# Tuning a minibinder against a LuxR family regulator

The starting design is a 73-residue minibinder that rests its second helix against a mostly helical patch on the target, a LuxR family transcriptional regulator from Gemmatimonas.

Target sequence: MGDERTGEVRPLVAVVDDDDAARVSLTRLLDISGFTASGFDSGAAFLDAPEAAAVRCVVTDLQMPGLTGLDLQQALTARGIVVPMVFVTGFGTVSSSVQAMRDGAVDFLEKPADPGALLDAVERAVARGASLQAKAEVSADVQRRLDLLTGRERQVFAGVVQGLANKQIAAQLGIALKTVKVHRGRVMQKMEAQSVADLVRFAEALGV

Starting design: MSPYMKELGRKLKEKFGKDGYRVSLYYDEDKRSLVAINENTGLKVVVPKKRIPKDVDLQVERIYLYFELITLN

In silico complex, binder last:
Amino acid sequence: MGDERTGEVRPLVAVVDDDDAARVSLTRLLDISGFTASGFDSGAAFLDAPEAAAVRCVVTDLQMPGLTGLDLQQALTARGIVVPMVFVTGFGTVSSSVQAMRDGAVDFLEKPADPGALLDAVERAVARGASLQAKAEVSADVQRRLDLLTGRERQVFAGVVQGLANKQIAAQLGIALKTVKVHRGRVMQKMEAQSVADLVRFAEALGV
Amino acid sequence: MSPYMKELGRKLKEKFGKDGYRVSLYYDEDKRSLVAINENTGLKVVVPKKRIPKDVDLQVERIYLYFELITLN
Repeated sequence: MGDERTGEVRPLVAVVDDDDAARVSLTRLLDISGFTASGFDSGAAFLDAPEAAAVRCVVTDLQMPGLTGLDLQQALTARGIVVPMVFVTGFGTVSSSVQAMRDGAVDFLEKPADPGALLDAVERAVARGASLQAKAEVSADVQRRLDLLTGRERQVFAGVVQGLANKQIAAQLGIALKTVKVHRGRVMQKMEAQSVADLVRFAEALGV
Repeated sequence: MSPYMKELGRKLKEKFGKDGYRVSLYYDEDKRSLVAINENTGLKVVVPKKRIPKDVDLQVERIYLYFELITLN
């Protein structure tokens, strides 16, 4: 019988709040709600934590001494850490909300935050992060297959996804039509593609 | 009143009574939500049906933390 409290896939959520009582209560609420939650009393403390790159969501007070929640968002971006953020604020403005949303925030919640709305926002943030991770994993799988192609096979792959017919590919590469057909067969096999549409979809997953 | 709601009400009364608070509980059919009210303060917590756990003890703790967070904010 599995222990649902310790679930095998519990998203890691960081809580950044300089108010000790609020931080402890929110961290506990998240922990009993299906997340693994860690509290930090400042943005700097979170940024120095070894788990910072592994969190799936950051819940942060917007107004904190030192690094504000917006400063924290910018610092994470500067470090190449793309993590969904949920802001909790006593005195947010329209301009602050717009700026944070343009920078990728999932939600803004005004204090006193409705705990149900907070949990909803965290769930959306974790789901968004999971979707981004799943997309990256698909791209990595496709890249591994692409790495199996020879130089000629890559050239044929490029021609196919451009929409070139075999004769056009043969002309561009200076090789026989029969040779293009052989390479194309190998491309289909190594890329695990059943159609040209599959190859195009794989190229899109790689950003090419 | 469902057996779940009866047991939840009993445990909430017990837990909040230790802190000197009175809590009332009902289900709002229109909003499909469980509603808990701290009668001493008038504050209320609304828990959508999708967030109501099967474990009554977990829900008692969640409602307690909800009220605590509302009070701190």

Along that helix, the binder's L58, R62, L65, Y66, L69 and L72 cover a strip of the target that includes A21, S25, L26, L29, I32 and P115. Binder E61 forms a salt bridge with target R28, and binder E68 hydrogen-bonds to target S25. From a loop, the binder's K50 and R51 reach an acidic patch made of the target's D120 and E123.

All structures and outcomes here are computed predictions, untested by experiment. Each trial mutates the best binder so far, called the template.

Trial 1. L to V at position 58 comes with L to S at position 65. The first leucine lies against target I32, the second against target R28 and L29. The variant ranks far lower and has no reliable pose. Lost hydrophobic surface is a likely cause, though the two mutations cannot be judged separately.

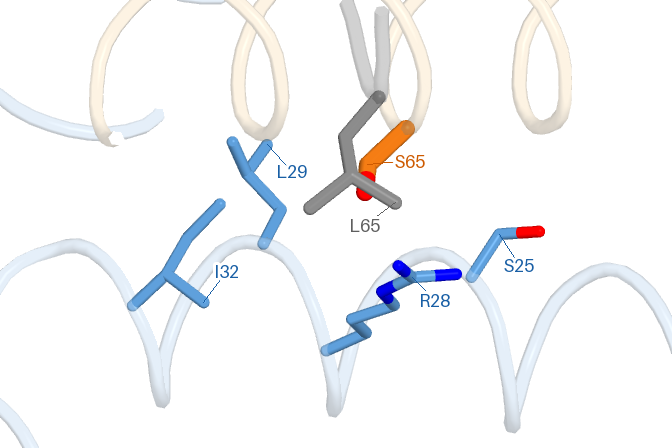
L to S at position 65, with the old side chain in gray, the new one in orange, and target S25, R28, L29 and I32 in blue. Here and below, any dashes link polar atoms that lie close in one sampled model; some don't hold up in repeat predictions, and the text doesn't count them.

Trial 2. L to Y at position 65 puts an aromatic ring where leucine meets the target's R28 and L29. This is predicted to impair binding. The binder's placement becomes uncertain, so no new contacts can be read, but the ring may be too bulky for the space.

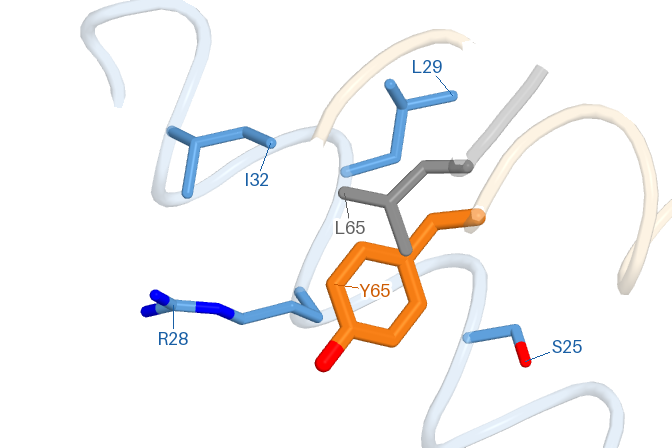
L to Y at position 65, beside target S25, R28, L29 and I32.

Trial 3. The mutations are L to S at position 69, which touches target S25 and L26, and N to F at position 73, which touches target K111 and P112. Together they are predicted to destabilize the complex severely, and no dependable pose emerges. Serine may leave a hydrophobic spot uncovered, although the phenylalanine could also contribute.

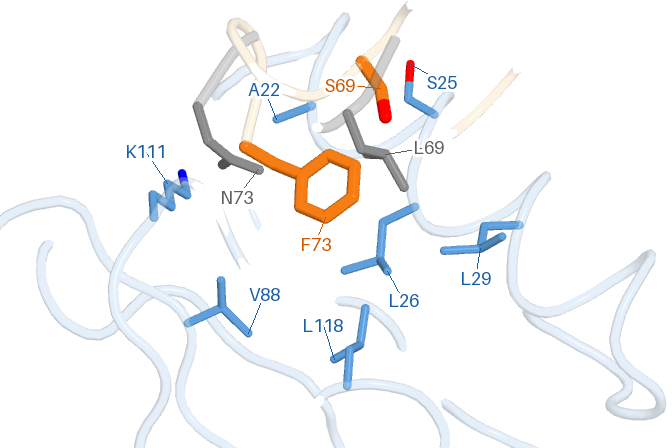
L to S at position 69 and N to F at position 73, with target residues including S25, L26, L29 and K111.

Trial 4. L to W at position 65 swaps the leucine over target R28 and L29 for the largest side chain. The design ranks lower. It cannot be placed with confidence, and, as with tyrosine, a rigid ring probably fits poorly between the helices.

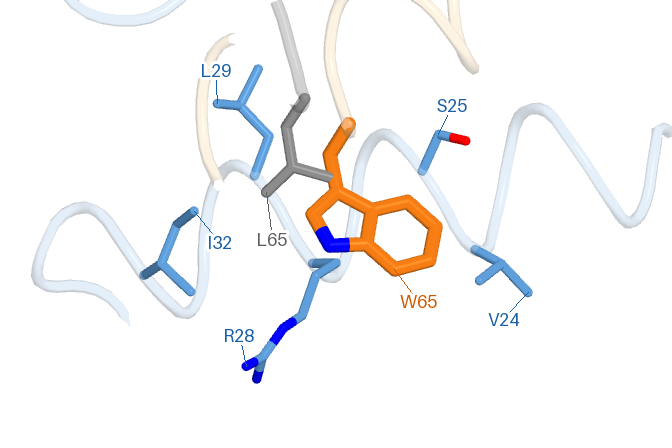
L to W at position 65, near target V24, S25, R28, L29 and I32.

Trial 5. L to I at position 65 moves the branch point of the side chain facing target R28 and L29. The mutation is predicted to be harmless but no real gain, so the template keeps leucine. Isoleucine holds both contacts and adds target S25, while binder R51 and R62 lose their packing against target D120 and S33, respectively. A medium aliphatic side chain seems to suit this spot.

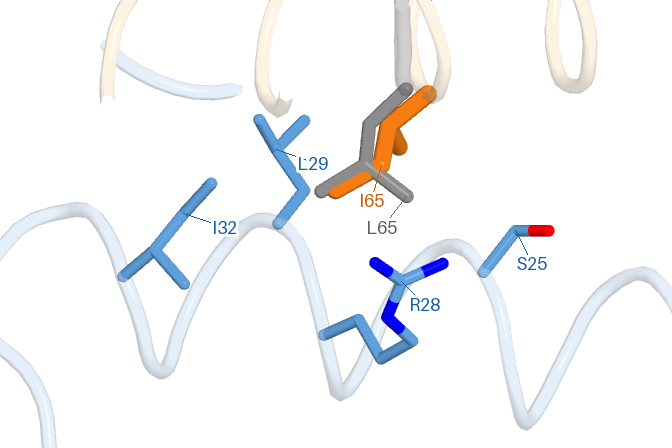
L to I at position 65, facing target S25, R28, L29 and I32.

Trial 6. P to L at position 53 changes a loop residue with no consistent target contact. The variant ranks higher and becomes the template. The leucine only grazes target I32. Elsewhere, binder E61 settles against target R28, while some contacts disappear, including the salt bridge from binder K50 to target D120. These shifts do not clearly explain the gain, though removing proline may let the loop relax.

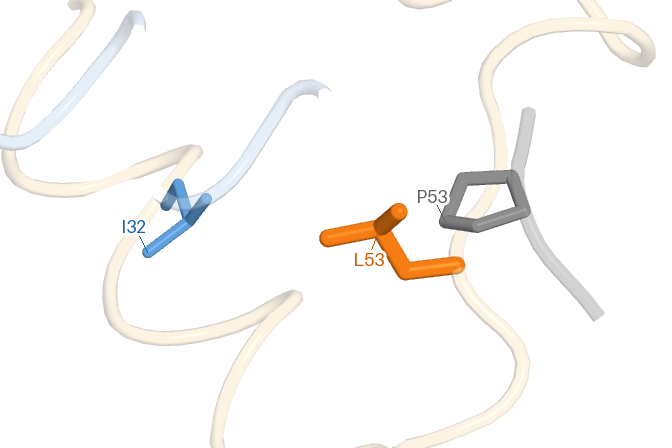
P to L at position 53, next to target I32.

Trial 7. E to L at position 61 is paired with L to A at position 69. The glutamate forms the salt bridge with target R28, and the leucine covers target S25, L26 and L29. The pair is predicted to be very harmful, leaving no trustworthy pose. Losing the charge pair, the hydrophobic cover or both could be responsible.

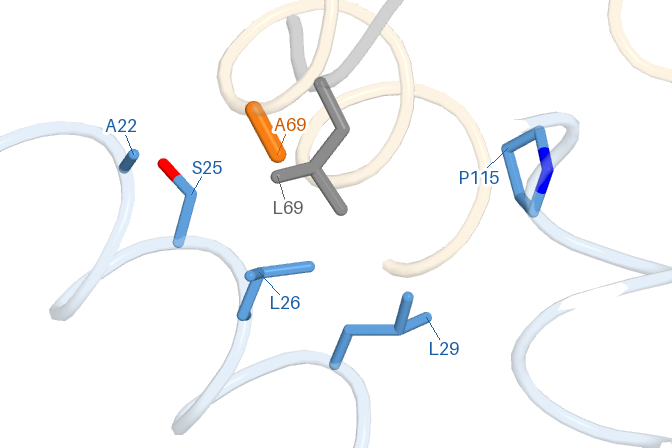
L to A at position 69, among target A22, S25, L26, L29 and P115.

Trial 8. R to I at position 62 replaces an arginine that leans on target I32 and hydrogen-bonds to target S33. The design ranks far lower, with no well-defined binding pose. Isoleucine has no polar tip for the serine, and its branching close to the backbone may fit badly here.

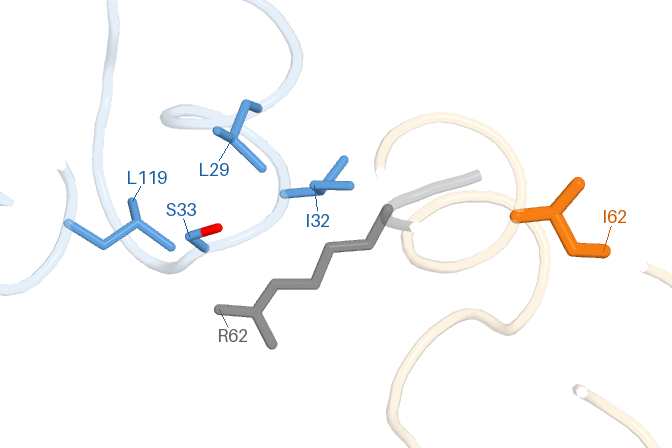
R to I at position 62, overlaid on the template's pose, with target L29, I32, S33 and L119.

Trial 9. L to A at position 65 trims a side chain that now touches target S25, R28 and L29. This is predicted to destabilize the complex. Of those three, alanine reaches only L29, and binder E68 trades its hydrogen bond to target S25 for a salt bridge with target R28. Alanine appears too small to fill the site, despite some new contacts elsewhere.

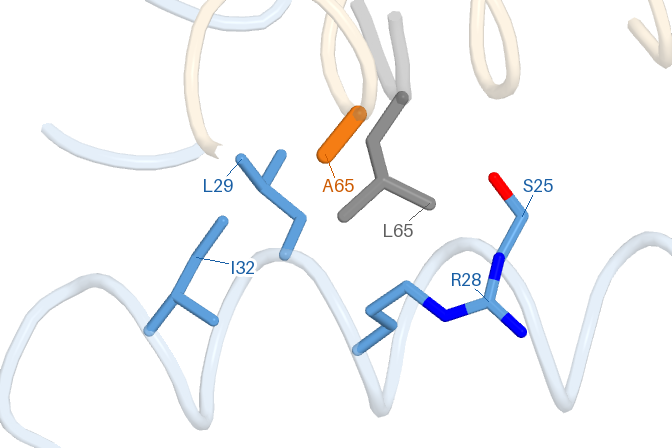
L to A at position 65, opposite target S25, R28, L29 and I32.

Trial 10. R to H at position 51 accompanies L to E at position 58. The arginine rests on target L119 and forms salt bridges with target D120 and E123, while the leucine brushes target R28 and I32. The variant ranks lower. Histidine makes only a hydrogen bond to target D120, and glutamate skims target I32. The lost salt bridges are a plausible cause, but so is a charge beside a hydrophobic residue.

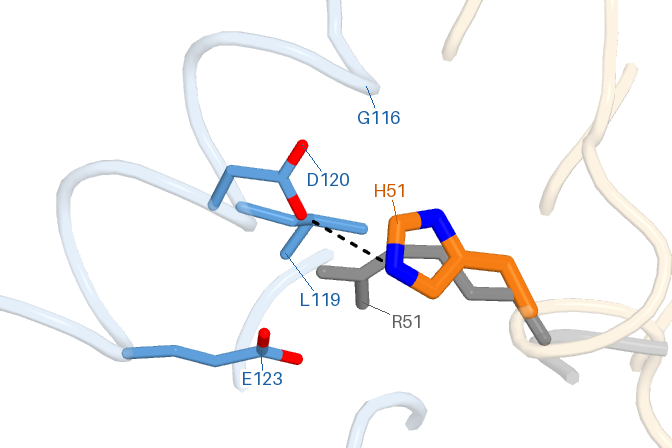
R to H at position 51, with target G116, L119, D120 and E123.

Trial 11. Y to A at position 66 comes with L to K at position 69. The tyrosine contacts target L29, P115 and L119, and the leucine contacts target S25, L26 and L29. The combination is predicted to impair binding greatly, and the pose is unresolved. Removing a ring and adding a charge probably both sit badly with this largely nonpolar surface.

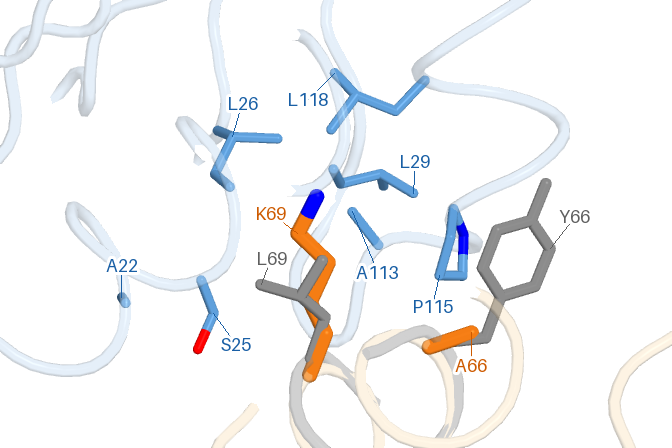
Y to A at position 66 and L to K at position 69, overlaid on the template's pose, with target residues including S25, L26, L29 and P115.

Trial 12. M to F at position 5, a first-helix site with no lasting target contact, joins Y to M at position 66, which touches target L29, P115 and L119. The pair is predicted to improve binding, and both enter the template. Binder F5 stays off the interface, while M66 keeps target L29 and P115. Flexible methionine may fit that surface better, but this trial alone cannot assign the credit.

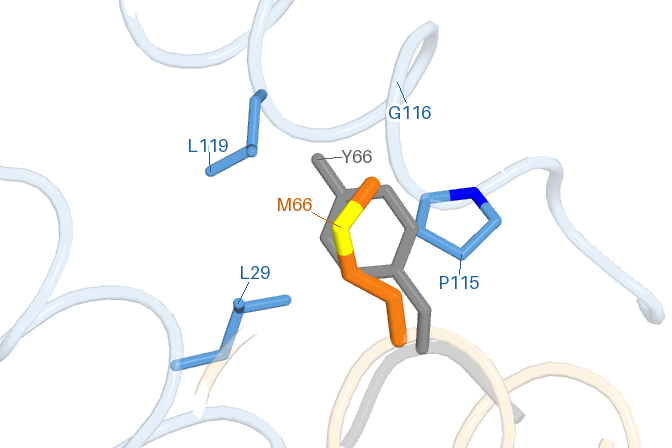
Y to M at position 66, beside target L29, P115, G116 and L119.

Trial 13. E to D at position 61 shortens the partner of target R28, and N to D at position 73 adds a charge to the residue touching target K111 and P112. The result ranks lower. Binder D61 loses the salt bridge and only brushes target I32, D73 hardly reaches target K111, and packing shifts along the helix. Aspartate may be too short at position 61, though either mutation could matter.

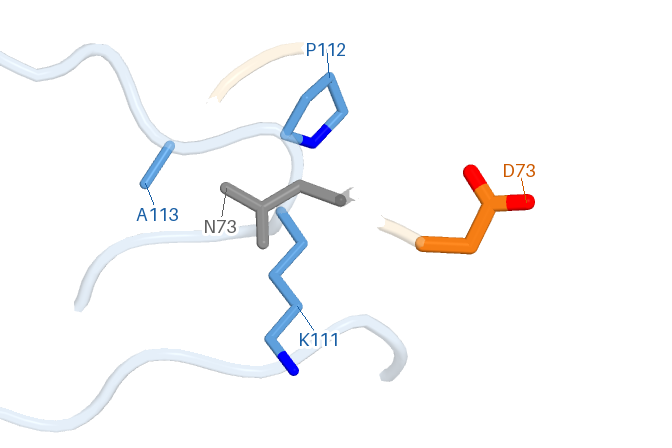
N to D at position 73, near target K111, P112 and A113.

Trial 14. P to F at position 3, which has no regular target contact, is combined with R to H at position 51, the partner of target L119, D120 and E123. This is predicted to be harmful. Binder F3 makes no steady contact either, and H51 hydrogen-bonds to both acids but loses the salt bridges and the contact with target L119. Both histidine variants rank lower, suggesting a preference for a long, positive side chain, although neither tests it alone.

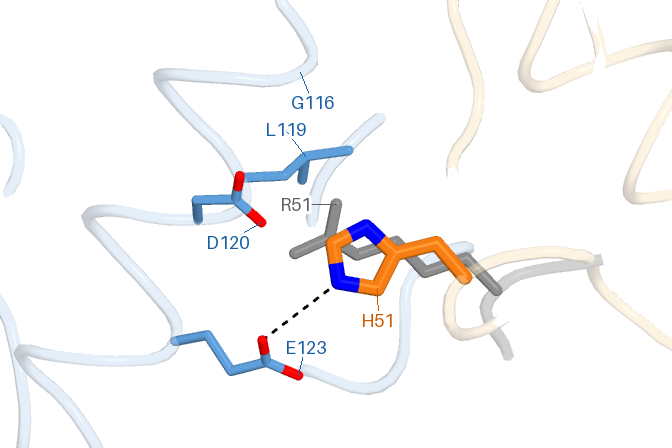
R to H at position 51, facing target G116, L119, D120 and E123.

Trial 15. R to Q at position 62 removes the charge from a residue lying against target L29 and I32 in the current template. The mutation is predicted to stabilize the complex and is carried forward. Glutamine stays on target I32 and hydrogen-bonds to target S33. Given the isoleucine result, the site seems to favor a flexible side chain with a polar tip, and to need no charge.

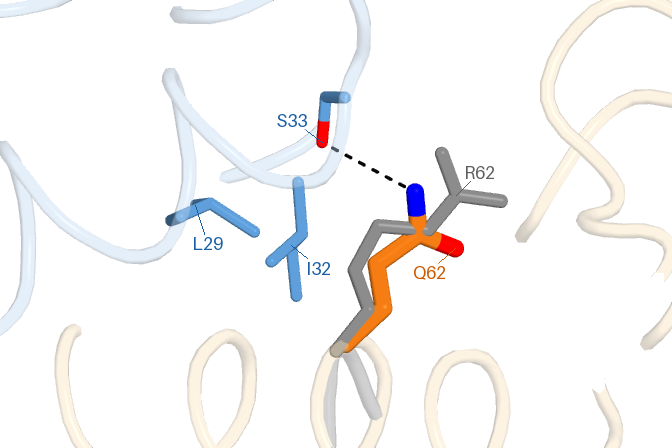
R to Q at position 62, with target L29, I32 and S33.

Trial 16. F to M at position 5 restores the original residue at a site off the interface. The ranking is about the same, and the template keeps phenylalanine. Methionine makes no stable target contact either, which suggests that position 66 supplies the gain in trial 12.

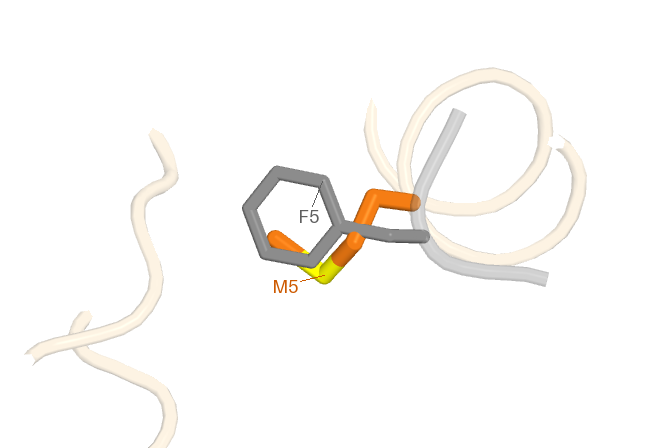
F to M at position 5, with no target residue close enough to draw.

Trial 17. L to E at position 53 alters the loop residue grazing target I32, while E to Y at position 68 replaces the hydrogen-bond partner of target S25. The variant ranks lower. Binder E53 lightly touches target I32 and S33, Y68 rests on target S25 without the hydrogen bond, and Q62 loses its bond to target S33. Those polar losses may outweigh a new contact between binder L72 and target A22.

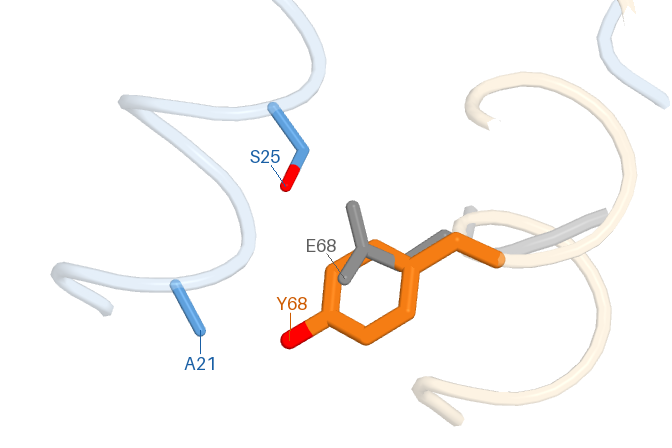
E to Y at position 68, beside target A21 and S25.

The best design is the template from trial 15, which ranks far higher than the start and has a confidently predicted interface. It carries M to F at position 5, P to L at position 53, R to Q at position 62 and Y to M at position 66.

Final design: MSPYFKELGRKLKEKFGKDGYRVSLYYDEDKRSLVAINENTGLKVVVPKKRILKDVDLQVEQIYLMFELITLN

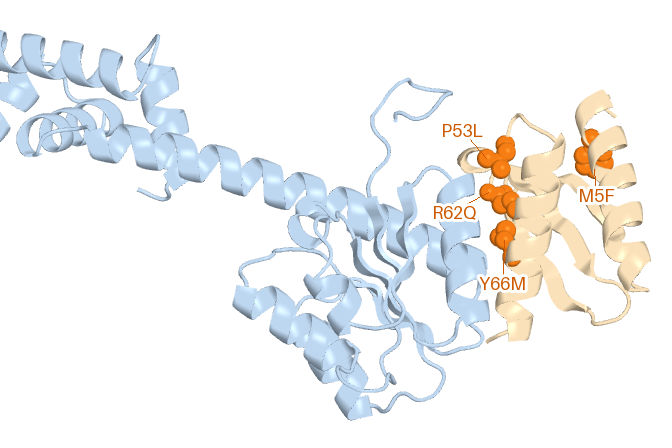
The whole final complex, with the target in pale blue, the binder in pale orange and the side chains that differ from the start as orange spheres.

Against this target, the predictions favor a helix with a hydrophobic center over the target's L26, L29 and P115: leucine or isoleucine at binder position 65, methionine at 66 and leucine at 69. Around it they favor polar partners with enough reach: binder E61 for target R28, binder Q62 for target S33, binder E68 for target S25, and binder R51 for target D120 and E123. Leucine is preferred to proline at loop position 53, while position 5 accepts methionine or phenylalanine.

The predictions disfavor aromatic or very small residues at position 65, and isoleucine at 62. Small or charged residues at 69, histidine at 51 and replacements for the glutamates at 61 and 68 also look best avoided, though that evidence comes only from paired mutations.